The target is a mostly helical stretch of a polyprotein from the Peronosporaceae, a family of oomycetes.

Target sequence: MTPRLHEFKMDAGTAMAKHLNAFDELVVGIQKLGEPVDEARQLVVLLNSLPAEYELISSIIENAKDITLTEVKEKLLKECERL

Starting 94-residue minibinder: LERLLREVRRAAREFDPDRGEEYYDDAAELAEEAEAAGMTRAEIAHRIRRRIRAMRILGRSSPRPPSPRDRSLVRSLRASFRRAIRRARRRRAQ

Folding the sequences together gives this model.
């Protein structure tokens, strides 16, 4: 079981860039243990890690066609600046 | 909540076609437990939406049937919802 992945949450007051780096480190660490984490699983975990103020942008991202994880991260960084 | 539960059924059929009704029945049962525990409709809706989101994203990108890892991720969201219900139940008891 990979208990840290689904429990990964953004701490209050954490910069989005720091949160995204922590997410990337978590994913790399899990993959080094031999468990592949595909882009879809990464997207689910990342969006579900965000606090309530990101719910609207998370819903937009969920419904976007063919959005890449790179584009998602760019949108989240921009949304953090707006907030 | 009735509309969201229908969305669970639709997302579950895409994600795990053989178990679509199972996911619907489970979500309906959890929603009843959450209301009895005193969770707000907004909190319940957010928990159900997180499960719908996971099933939609995983369902469109995974071969069928879903991998054990994909099922485990969806199951972990159920466990998280049950923990929230237990916390709400404790708050009511105090």

The site combines a hydrophobic patch (target A40, L43, V44, V45, L47) with polar and charged neighbors, including H6, R41, N48, E55 and E62. Binder helices 3 and 4 lie against it. All structures and binding effects here are computed, not measured.

## Mutant 1: R50L + I57V

Binder R50 hydrogen-bonds to the backbone of target N48, and binder I57 rests on target A40, L43 and V44. These swaps presumably make the binder inferior to the running best, the starting design. No reliable pose emerges; a lost hydrogen bond or thinner hydrophobic packing could be responsible.

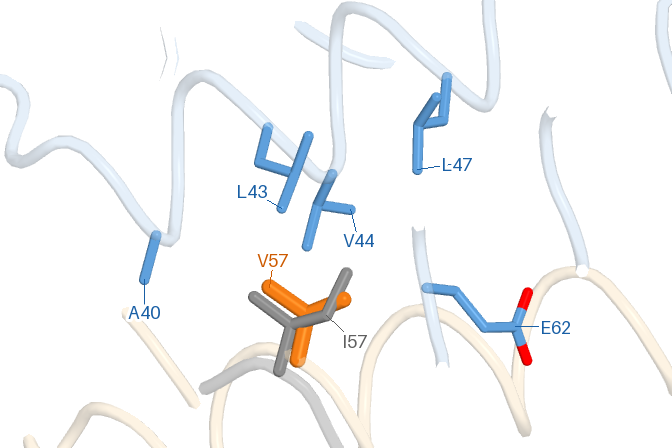
I57V near target A40, L43 and V44, with the old side chain gray, the new one orange and target residues blue. In every panel, a dashed line is a polar contact in that particular model; the text follows the consensus of the predictions, so the two can differ.

## Mutant 2: S80N

Binder S80, in helix 4, has no lasting target contact. My guess from the prediction is that S80N strengthens binding, and it is carried forward. N80 hydrogen-bonds to the backbone of target H6, probably because asparagine reaches farther than serine. Binder L73 also gains packing against target V45.

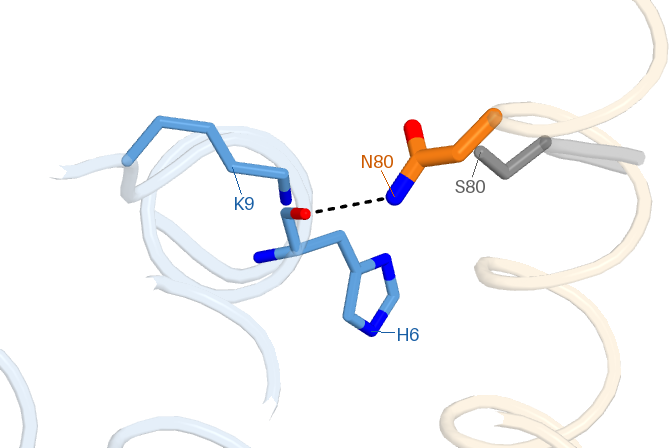
S80N near target H6 and K9.

## Mutant 3: R50E + L77K

Binder R50 now bonds to the backbones of target N48 and L50, close to the like-charged target K9. Binder L77 leans on target N48. The swaps greatly loosen the predicted grip. E50 forms a salt bridge with K9 but loses the backbone bonds, and K77 only grazes the target. The new charge pair apparently cannot repay those losses.

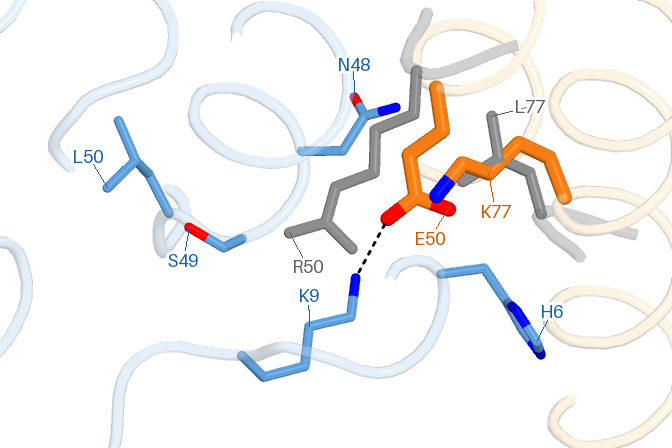
R50E + L77K near target H6, K9, N48 and L50.

## Mutant 4: L58H

Binder L58, in helix 3, sits against target A40, R41 and V44. The modeling suggests that L58H loosens binding greatly versus the running best. No dependable pose remains, likely because a polar ring suits this nonpolar spot poorly.

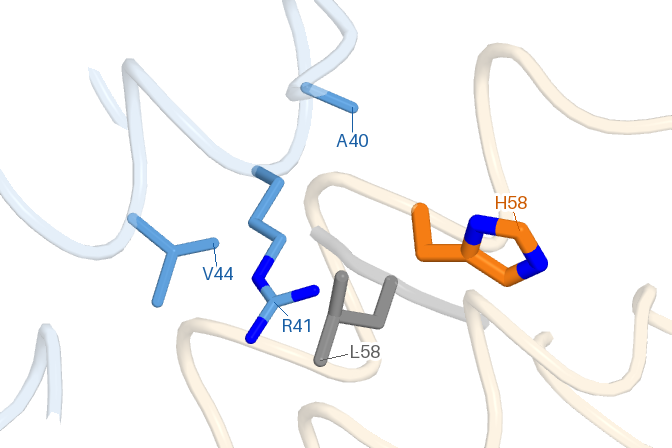
L58H near target A40, R41 and V44.

## Mutant 5: R60Y + R69N + D70E

Binder R60 bonds to the backbone of target E62. Binder R69 pairs with target E35 beside target R41, which binder D70 brushes. Under these swaps, the interface is expected to become much weaker. The complex cannot be placed reliably, and none of the three can be singled out.

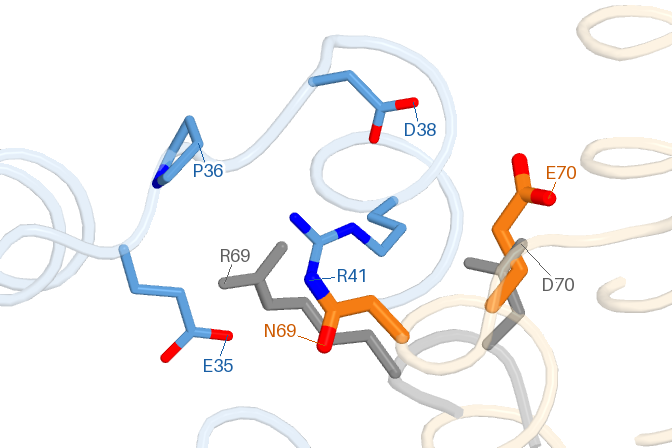
R69N + D70E near target E35, D38 and R41.

## Mutant 6: L58K + S76F + L77A

Binder L58 covers target A40, R41 and V44, while binder S76 touches target H6 and binder L77 touches target N48. For binding, this mutant is presumably far inferior to the running best. It has no trustworthy pose. Lysine on a hydrophobic patch beside target R41 is a plausible cause, though not an isolated one.

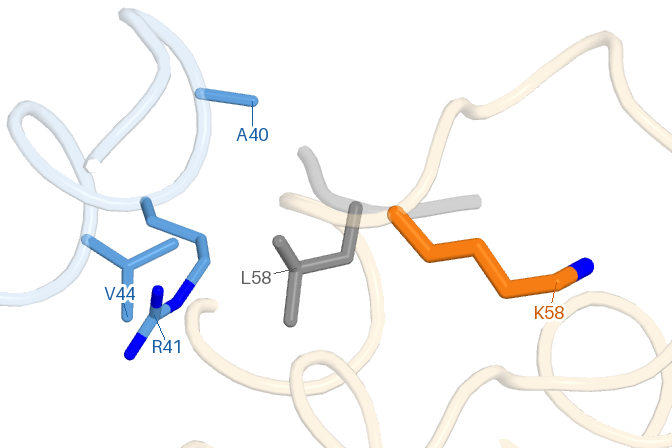
L58K, laid onto the earlier design's pose, near target A40, R41 and V44.

## Mutant 7: R53Y + S61L + N80W

Binder R53 forms salt bridges with target E55 and E62, binder S61 skims target A40, and binder N80 bonds to target H6. I expect these swaps to weaken binding greatly. The model finds no convincing pose. Tyrosine cannot keep the salt bridges, although the other swaps may contribute.

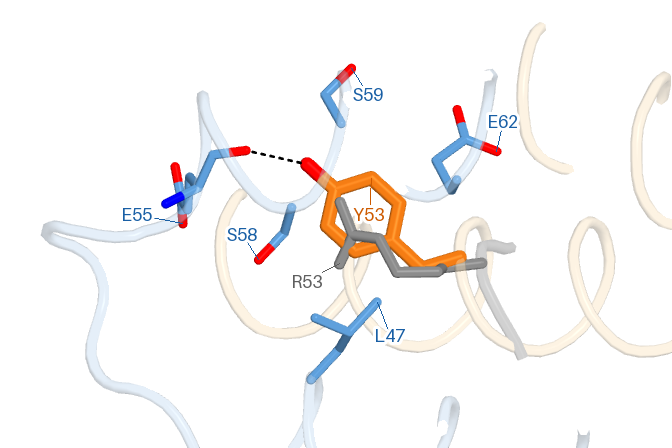
R53Y near target L47, E55 and E62.

## Mutant 8: R49P

Binder R49, in helix 3, makes only glancing contact with target E55. Changing it to proline loosens the computed grip sharply, leaving no reliable pose. So small a contact hardly explains this. Proline may distort the helix, and losing positive charge near E55 may also matter.

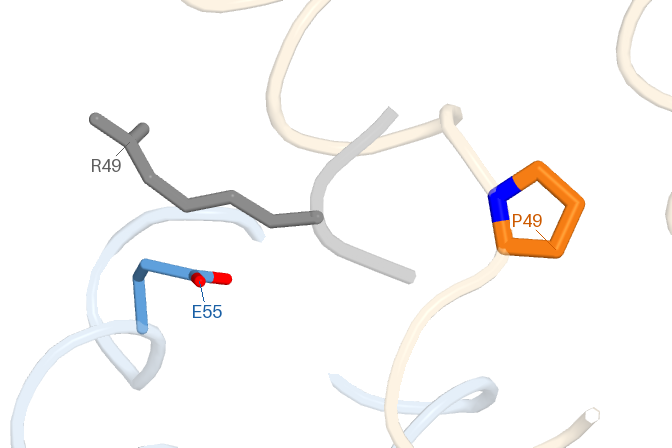
R49P, laid onto the earlier design's pose, near target E55.

## Mutant 9: R50K + R69P + L77T

Binder R50 bonds to target N48 and L50 near target K9. Binder R69 pairs with target E35 but crowds target R41, and binder L77 meets N48. The modeled complex suggests that these swaps tighten binding, and all three are carried forward.

K50 keeps hydrogen bonding to N48, P69 rests against R41, and T77 only brushes N48. Binder R53 regains a hydrogen bond to N48. Easing the repulsion from K9 and R41 may outweigh the lost E35 salt bridge, but the credit belongs to the set.

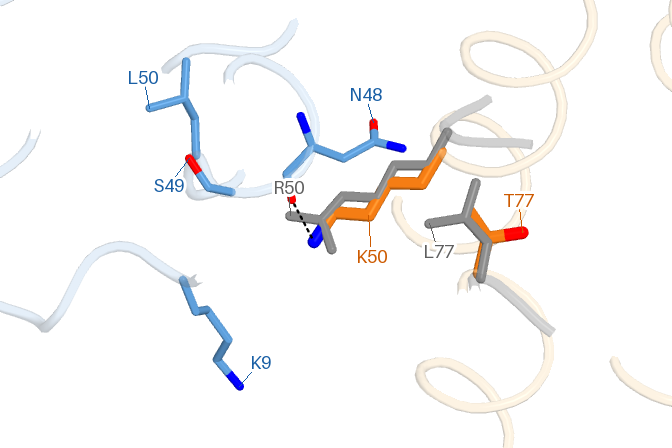
R50K + L77T near target K9, N48 and L50.

## Mutant 10: S76H

Binder S76 lies against target H6. Under S76H, the interface is predicted to become weaker. H76 packs against H6 and hydrogen-bonds to it, backbone included, but binder N80 loses its own bond there. The larger side chain seems to displace a more useful contact.

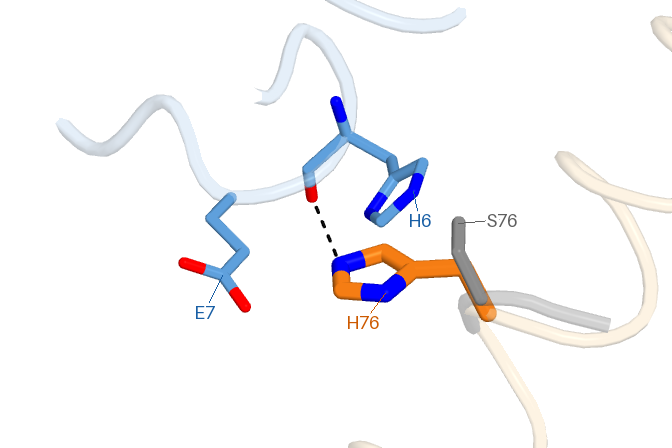
S76H near target H6 and E7.

## Mutant 11: H46I + I57Y

Binder H46 touches target A52 and hydrogen-bonds to target E55. Binder I57 contacts target A40, L43, V44 and E62. These swaps presumably leave binding inferior to the running best.

I46 loses the hydrogen bond, and Y57 trades A40 for target L47. Binder K50 gains a salt bridge to E55, but binder L58, N80 and R83 lose contacts with target V44, H6 and E7, respectively. The bulky ring may shift the binder's seating.

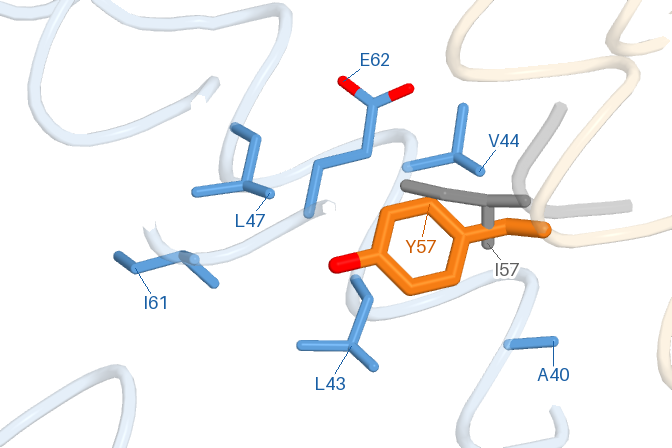
I57Y near target A40, L43, V44 and L47.

## Mutant 12: L58A

Binder L58 still spans target A40, R41 and V44. My guess from the model is that L58A weakens binding greatly. No dependable pose is found. With histidine and lysine also faring badly, this position appears to need both hydrophobic character and enough bulk.

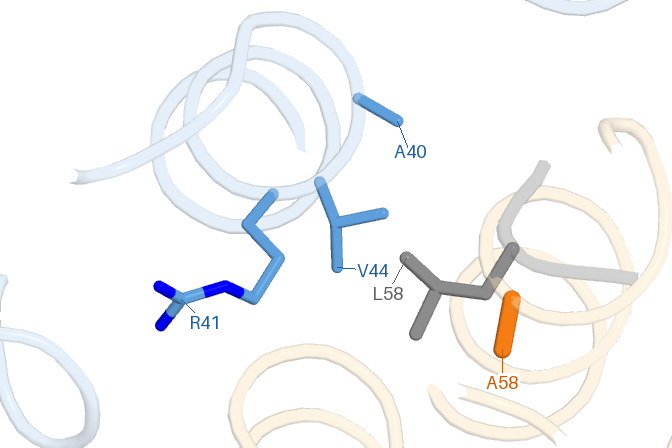
L58A, laid onto the earlier design's pose, near target A40, R41 and V44.

## Mutant 13: D70S + S76G

Binder D70 now sits near the like-charged target D38, and binder S76 touches target H6. The swaps tighten the predicted grip, and both are carried forward. S70 just grazes target R41, and G76 scarcely meets H6. With no new bonds, the gain may come from removing repulsion at D38, leaving room for H6, or both.

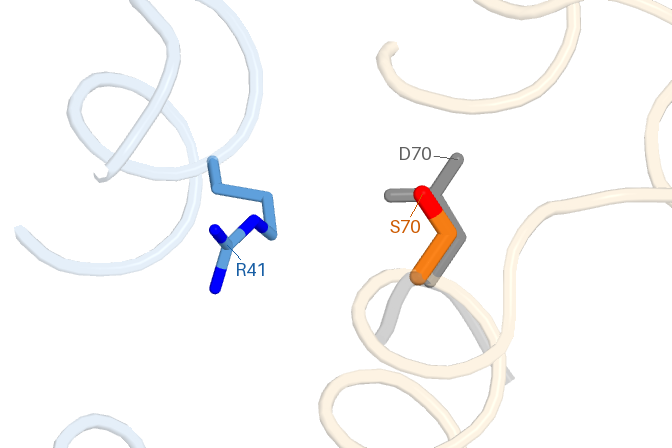
D70S near target R41.

## Mutant 14: D25R + E32R + E35R

These three acidic residues of binder helix 2 have no stable target contacts. The modeled complex suggests that the swaps leave binding about unchanged, so the running best stays. The arginines make no lasting contacts either, so charge away from the interface seems to matter little here.

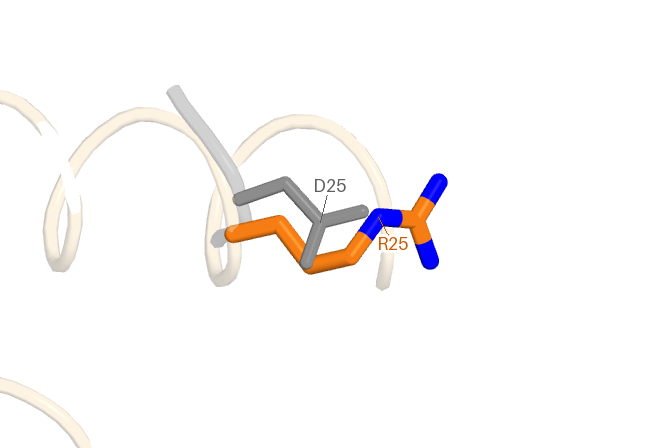
D25R, with no target residue close enough to draw.

## Mutant 15: R53Q

Binder R53 lies against target L47, hydrogen-bonds to target N48, and bridges target E55 and E62. Under R53Q, the interface is predicted to become far weaker, with no credible pose. Glutamine can hydrogen-bond but, like tyrosine, is uncharged, which points to the salt bridges as the main loss.

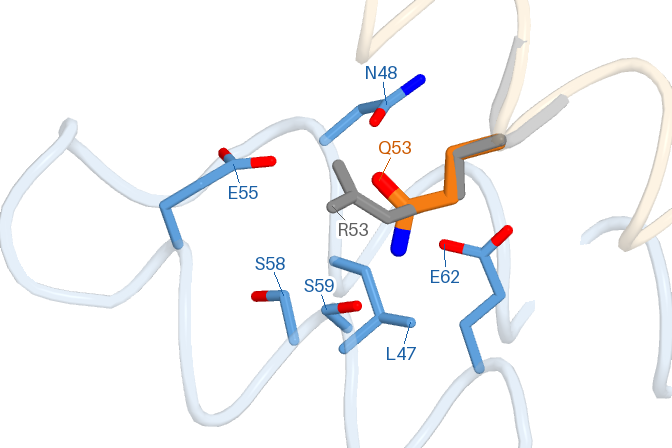
R53Q, laid onto the earlier design's pose, near target L47, N48, E55 and E62.

## Mutant 16: R49E + R83K

Binder R49 brushes target E55, and binder R83 forms a salt bridge with target E7. These swaps presumably make binding far inferior to the running best. No reliable pose results. Glutamate may repel E55, and the shorter lysine may reach E7 less well.

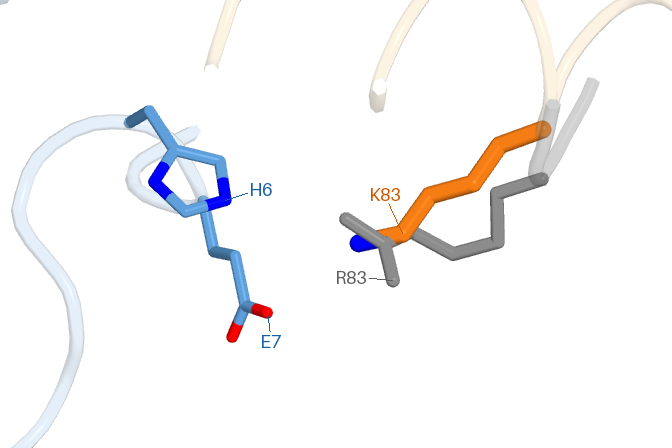
R83K near target H6 and E7.

## What the target wants

The overall best is mutant 13, carrying R50K + R69P + D70S + S76G + L77T + S80N. Its modeled interface is confident, and it is predicted to bind far better than the start.

Final sequence: LERLLREVRRAAREFDPDRGEEYYDDAAELAEEAEAAGMTRAEIAHRIRKRIRAMRILGRSSPRPPSPPSRSLVRGTRANFRRAIRRARRRRAQ

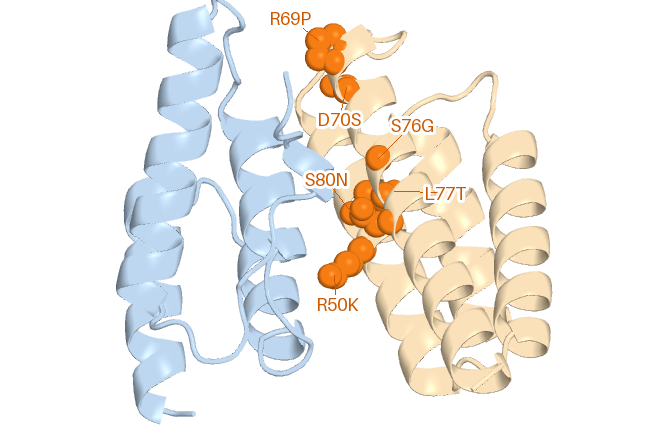
The final complex, target pale blue and binder pale orange, with side chains that differ from the start as orange spheres.

The predictions favor aliphatic side chains at binder I57, L58 and L73 over the patch around target V44. They also favor arginine at binder 53, between target E55 and E62. Single swaps support L58 and R53 most directly. Binder R56, R60 and R83 add contacts to target E62 and E7, though none is tested alone.

At the edges, the predictions favor lysine at binder 50 bonding to target N48, asparagine at binder 80 bonding to the target H6 backbone, and small, uncharged residues at binder 69, 70, 76 and 77. They disfavor shrinking L58 or making it polar, neutralizing R53, adding bulk at binder 76, and putting proline at binder 49. Mutants with several swaps also caution against resizing I57 or placing acidic residues at binder 49 and 50.